The target is a response regulatory domain-containing protein from Entotheonella, and the sequence used here may be just one domain of it. The site is a largely hydrophobic helical surface with charged residues along its edges.

Target sequence: MKTRILFVDDEPNLLYGLQRLLRPMREQWEMYFATNGREAMELMQQNPCEVVVTDLFMPEQEGLETIMALRLKHPDTKIVAISGGGYQSKFTRALDIATKIVATSTLQKPFSSQQMIHVLQEVIHV

Starting 65-residue minibinder: LREELEILRERIERYAEELQQMSDRGEPPTEEQIERLMGALQAYFQVRRLARRLERRRRRRGGGR

Structures and binding effects alike are computational predictions, with no experimental measurements behind them.

At the start, binder helix 1 lies against target K90, F91, R93, A94 and I97. Helix 2 covers target L64, M68, F91, A98 and V102, and its arginines reach E65 and the loop residues E60 and Q61. Below, positions numbered 60 or higher are always the target's, and lower ones are the binder's.

When you put A to L at position 16 and E to K at position 17 into helix 1, predicted affinity falls sharply. The alanine sat against target A94 and I97, while the leucine touches A94 and A98. The lysine gives up the glutamate's salt bridge to target R93 and finds no steady partner. Crowding at 16 and a positive charge near R93 are both plausible causes.

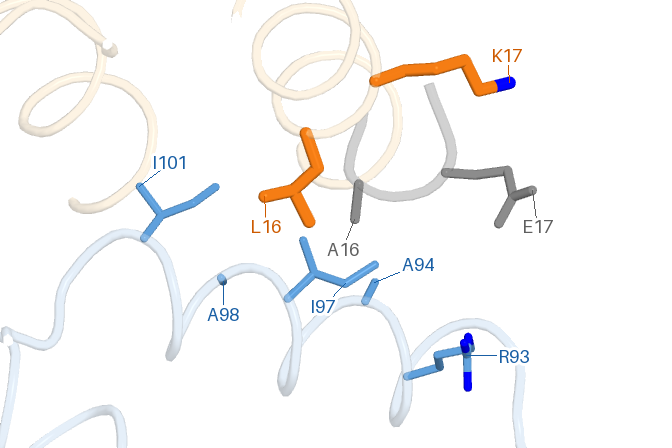
A to L at 16 and E to K at 17 near target R93, A94, I97, A98 and I101, with old side chains gray, new ones orange and target residues blue. Each close-up shows one of several predicted models, with close polar atoms joined by dashes; the text goes by what most predictions agree on, which may be fewer bonds.

The next variant has A to G at position 16 and Y to F at position 44, and its modelled affinity rises. G16 only grazes target A94 and I97, and F44 packs against F91 as the tyrosine did. Binder E17 switches its salt bridge from R93 to K90, and L19 takes over from Q20 against I97. Less bulk at 16 may let the helix settle differently, and dropping the hydroxyl may suit a nonpolar neighbor, but neither is tested alone. Both substitutions are carried forward.

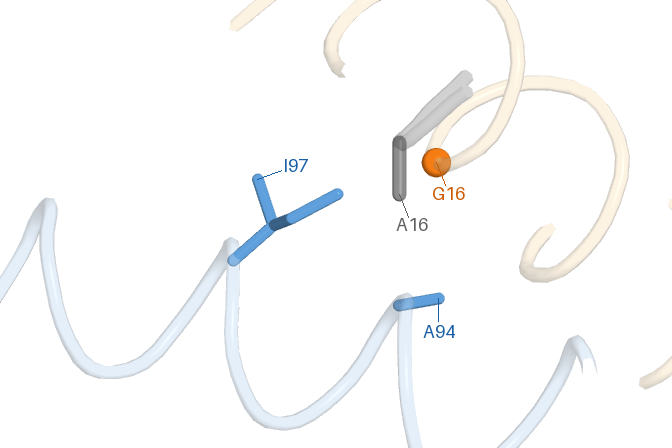
A to G at 16, beside target A94 and I97.

As for L to W at position 41 with F to K at position 45, this variant is predicted to bind far more loosely than the best design so far. Both original helix 2 residues packed against target L64 and M68, and the new pair yields no reliable pose. Tryptophan may be too large here, and lysine puts a charge on a greasy patch.

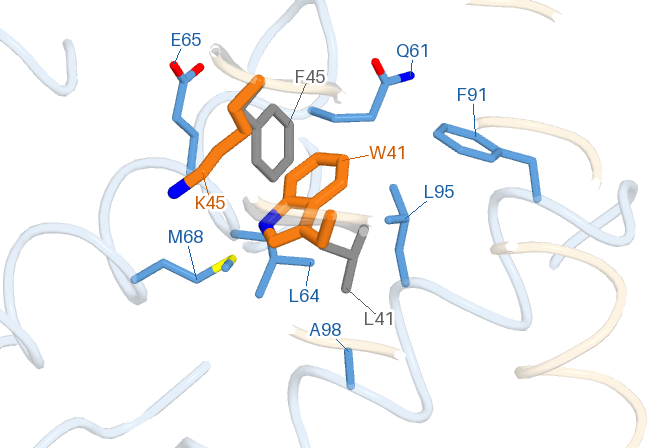
L to W at 41 and F to K at 45, laid onto the earlier pose with target Q61, L64, E65, M68, F91, L95 and A98.

Swapped into the best design so far, I to K at position 12 and R to Q at position 52 severely impair predicted binding. I12 rested on target F91, and R52 formed a salt bridge with E60. The variant cannot be placed with confidence, perhaps because it weakens a hydrophobic contact and a charge pair together.

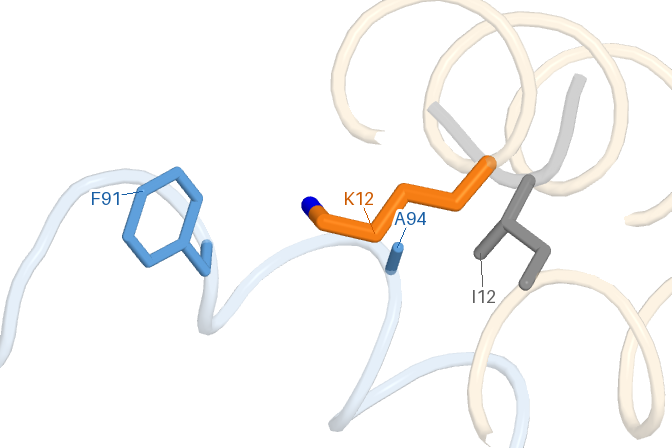
I to K at 12, near target F91 and A94.

With L to V at position 41 and Q to A at position 42, predicted affinity goes up. The shorter valine keeps target M68 and trades L64 for L95, while position 42 only brushes M68 before and after. Binder M38 now packs against M68 too. Smaller side chains may let helix 2 fit this surface more snugly, though the credit belongs to the pair. This becomes the best design so far, retaining G16 and F44.

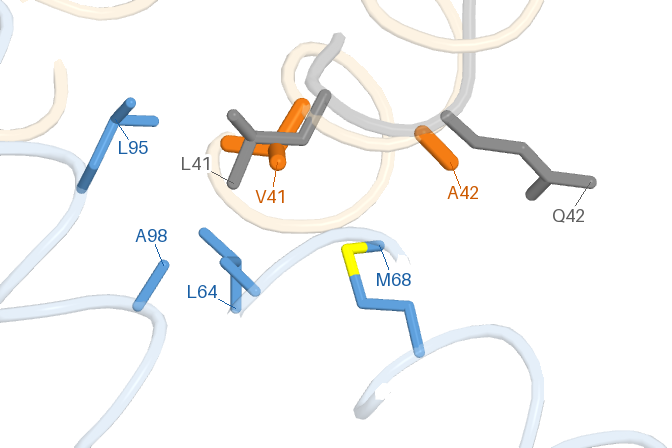
L to V at 41 and Q to A at 42, with target L64, M68, L95 and A98.

Changing F to K at position 45 and R to E at position 49 brings a large drop in computed affinity. F45 was lying across target Q61, L64, E65 and M68, and R49 paired with E65. No dependable pose remains. The ring is gone and an acid replaces the partner of an acid, so either change could be responsible.

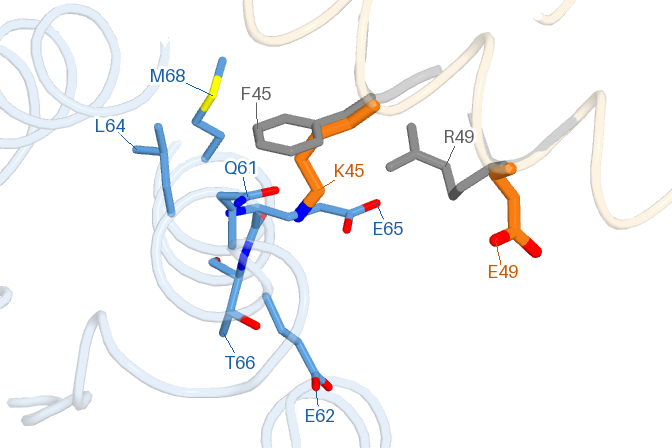
F to K at 45 and R to E at 49, laid onto the earlier pose with target Q61, E62, L64, E65, T66 and M68.

For L to F at position 19 with L to A at position 37, the prediction is much looser binding. The pose shifts, with F19 meeting target I101 where the leucine met I97. A37 loses the leucine's hold on A98, probably because it is too short. New contacts elsewhere, such as binder P29 on I101, evidently do not compensate.

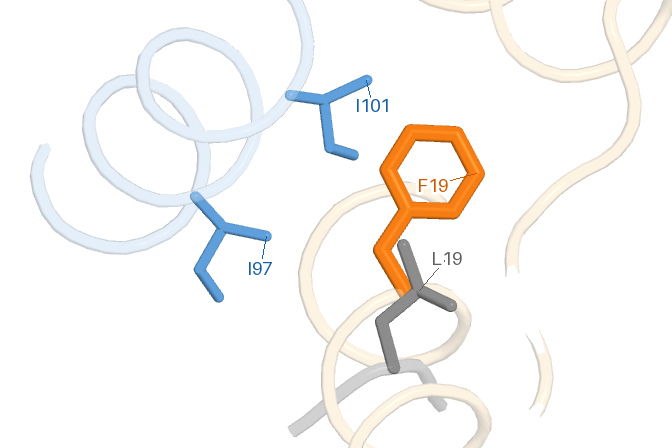
L to F at 19, with target I97 and I101.

Introduced together, A to K at position 42 and F to L at position 44 weaken predicted binding. K42 hardly touches target M68, much like the alanine, and L44 still reaches F91. However, the binder shifts, and I12 and E13 both lose F91. An aromatic ring at 44 may help keep the helices arranged around that target ring.

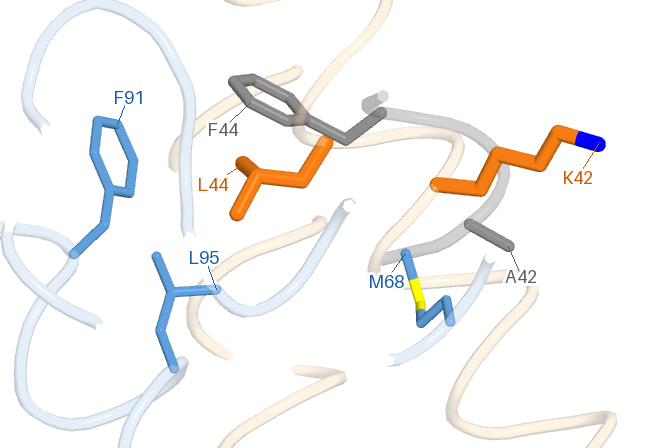
A to K at 42 and F to L at 44, with target M68, F91 and L95.

When you put in M to W at position 38 and A to W at position 42, modelled affinity falls steeply. M38 spanned target M68, A98, I101 and V102. W38 keeps all but I101 and adds a hydrogen bond to the A98 backbone, while W42 now packs against M68. These contacts do not explain the loss, although two rigid, bulky rings may be hard to accommodate.

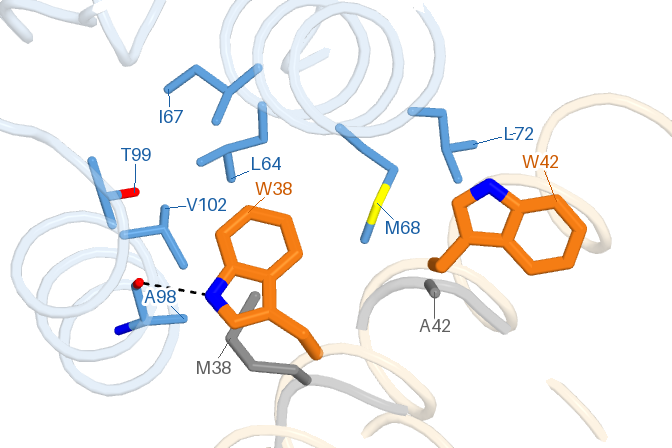
M to W at 38 and A to W at 42, with target L64, I67, M68, L72, A98, T99 and V102.

Another variant carries L to I at position 19 and R to V at position 48, and its predicted affinity is far lower. R48 hydrogen-bonded to the target E60 backbone and to Q61, and formed a salt bridge with E65. Valine can do none of this and has no steady contact. The binder shifts, I19 meets I101 instead of I97, and I12 and E13 come off F91.

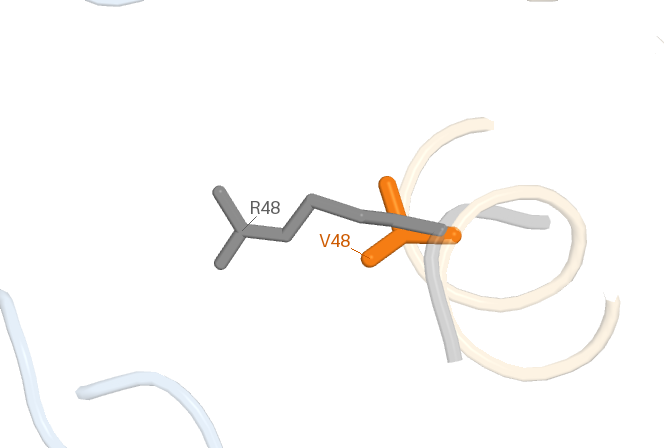
R to V at 48, with the old binder laid onto the new pose and no target residue close enough to draw.

As for I to L at position 12 with E to R at position 13, binding is expected to be much looser. Both original residues packed on target F91, and E13 also lay against K90. The variant has no well-defined placement. Arginine beside K90 could be repelled, and even leucine's different branching might fit F91 less well.

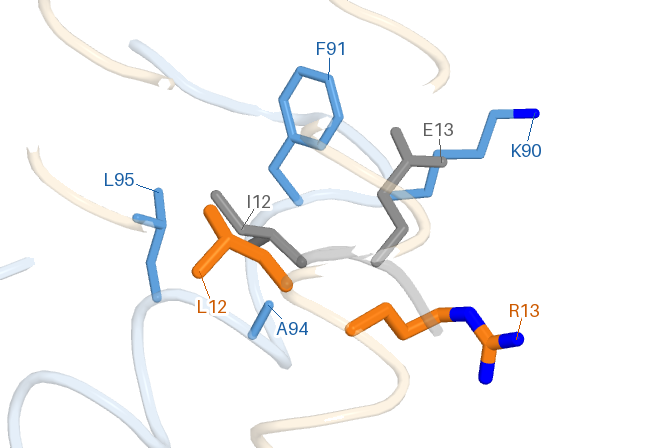
I to L at 12 and E to R at 13, with target K90, F91, A94 and L95.

Swapped into the best design so far, R to N at position 48 and R to H at position 52 reduce predicted binding. N48 keeps none of the arginine's links to target E60, Q61 and E65, and H52 merely skims E60 where there was a salt bridge. Both are polar, but they probably lack the reach and charge this acidic edge calls for.

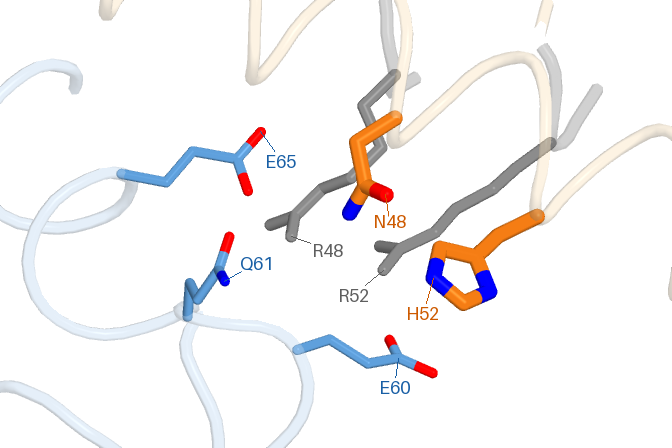
R to N at 48 and R to H at 52, with target E60, Q61 and E65.

Put in Q to A at position 20 and R to P at position 49, and computed affinity falls. Position 20 has only glancing contact with the target either way. Proline loses the salt bridge to E65 and tends to distort helices, which may be why binder F45 also lets go of Q61 and R48 stops packing on E60.

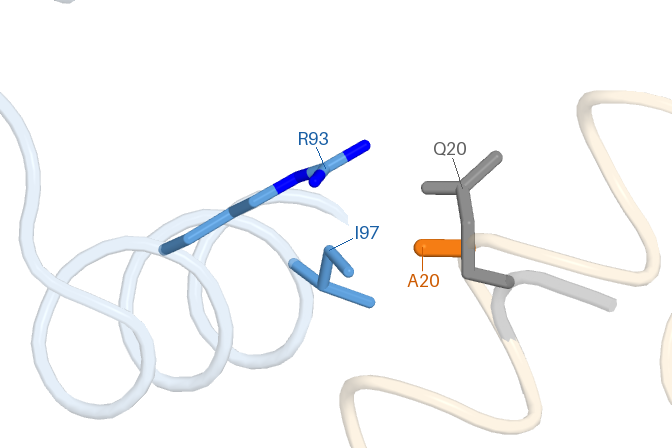
Q to A at 20, near target R93 and I97.

With F to R at position 45 and R to K at position 49, the binder's predicted affinity drops a long way, and its position on the target becomes uncertain. Lysine keeps the charge that paired with target E65, so suspicion falls mainly on losing the phenyl ring over L64 and M68.

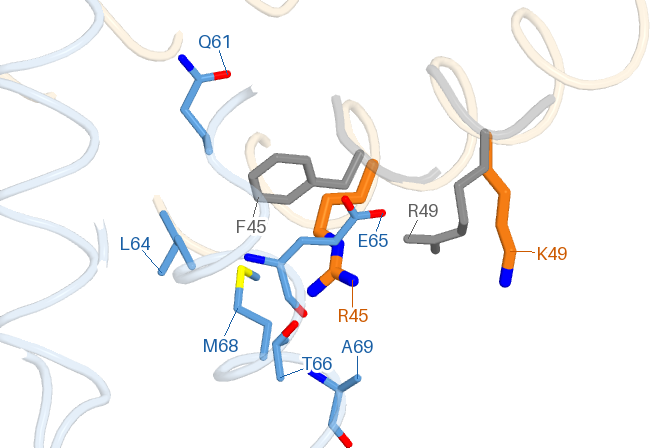
F to R at 45 and R to K at 49, laid onto the earlier pose with target Q61, L64, E65, T66, M68 and A69.

For E to D at position 13 with F to N at position 45, the model gives far looser binding and no trustworthy pose. Aspartate keeps the charge but has less length to lay against target K90 and F91. Asparagine is small and polar, so even an uncharged replacement may leave L64 and M68 poorly covered.

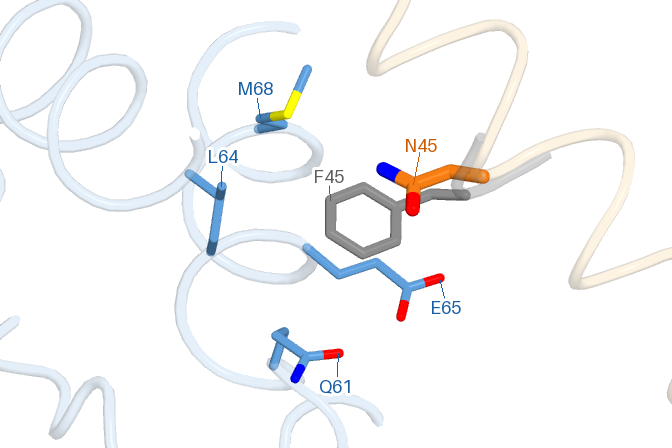
F to N at 45, laid onto the earlier pose with target Q61, L64, E65 and M68.

Introducing E to K at position 13 and F to E at position 45 greatly impairs predicted binding. The binder docks differently, with K13 against target E65 and E45 against I101 and V102. In the original pose, K13 would face K90 and E45 would face E65, so repulsion between like charges may drive the rearrangement.

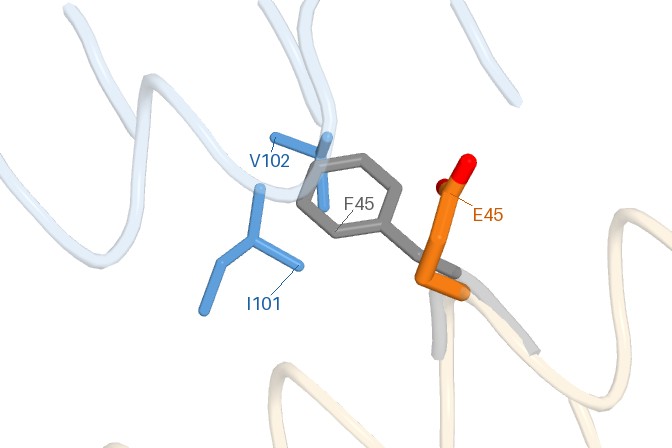
F to E at 45, with the old binder laid onto the new pose near target I101 and V102.

When you substitute R to L at position 9 and R to M at position 48, expected affinity falls sharply and no convincing pose emerges. R9 had packed against target F91. Methionine has much of arginine's length, but it cannot reproduce R48's hydrogen bonds to E60 and Q61 or its salt bridge to E65.

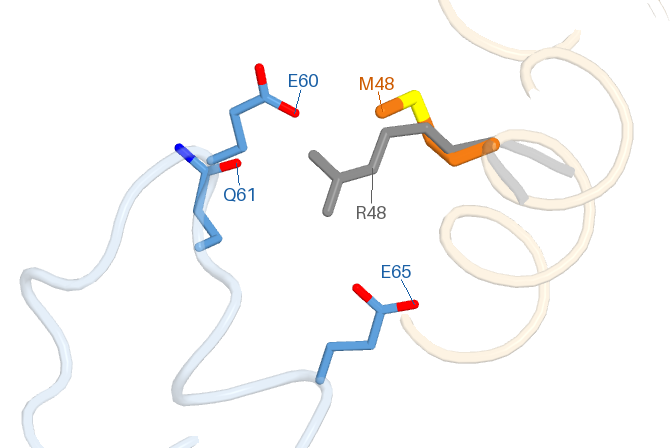
R to M at 48, laid onto the earlier pose with target E60, Q61 and E65.

Combining R to W at position 48 with R to K at position 49 also lowers predicted affinity greatly. Both arginines paired with target E65, and the variant's pose is unresolved. Lysine could in principle keep that pairing, but a bulky, neutral indole seems a poor match for the acidic edge.

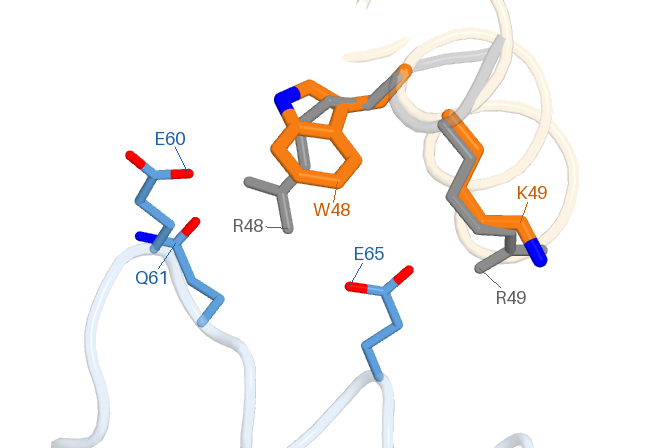
R to W at 48 and R to K at 49, laid onto the earlier pose with target E60, Q61 and E65.

As for F to L at position 45 with R to Q at position 52, the variant is predicted to bind more loosely. L45 touches target E65 but loses Q61, L64 and M68, and Q52 reduces the E60 salt bridge to a hydrogen bond. The decline is milder than in variants with a polar or charged residue at 45, suggesting that hydrophobicity helps there but does not fully replace the ring.

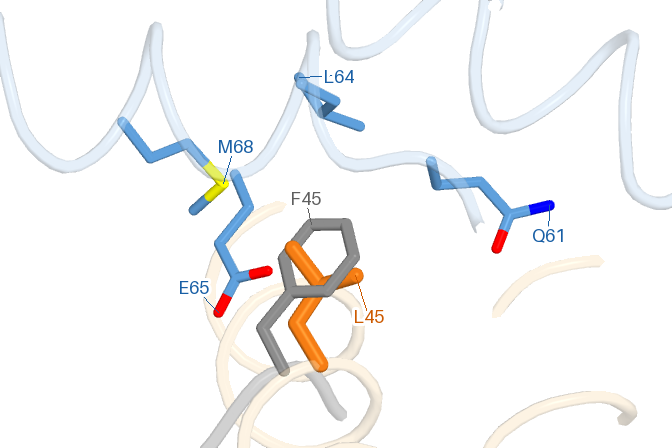
F to L at 45, with target Q61, L64, E65 and M68.

The best design overall carries A to G at 16, L to V at 41, Q to A at 42 and Y to F at 44. It is predicted to bind far better than the start, with a confidently modelled interface.

Final sequence: LREELEILRERIERYGEELQQMSDRGEPPTEEQIERLMGAVAAFFQVRRLARRLERRRRRRGGGR

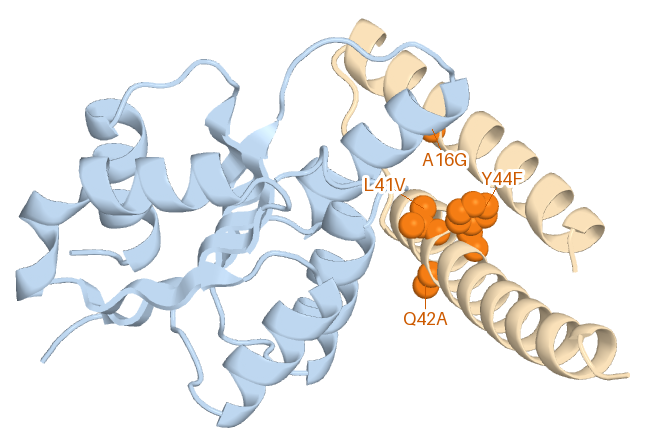
The final complex, with the target pale blue, the binder pale orange and side chains that differ from the start as orange spheres.

Since the substitutions all came in pairs, preferences at single positions are inferences. The predictions favor a hydrophobic center, with binder F45 over target L64 and M68, F44 and I12 against F91, and V41 between M68 and L95. L19, I34, L37 and M38 extend that cover across I97, A98, I101 and V102. Small residues are favored at 16 and 42.

At the edges, the predictions favor complementary charge: arginines at 48, 49 and 52 for target E60, Q61 and E65, and glutamates at 13 and 17 beside K90, with R9 resting on F91. They disfavor polar or charged residues at 45, any of the tested replacements for R48, charge reversals at 13, 17 or 49, proline at 49, and tryptophan at 38, 41 or 42.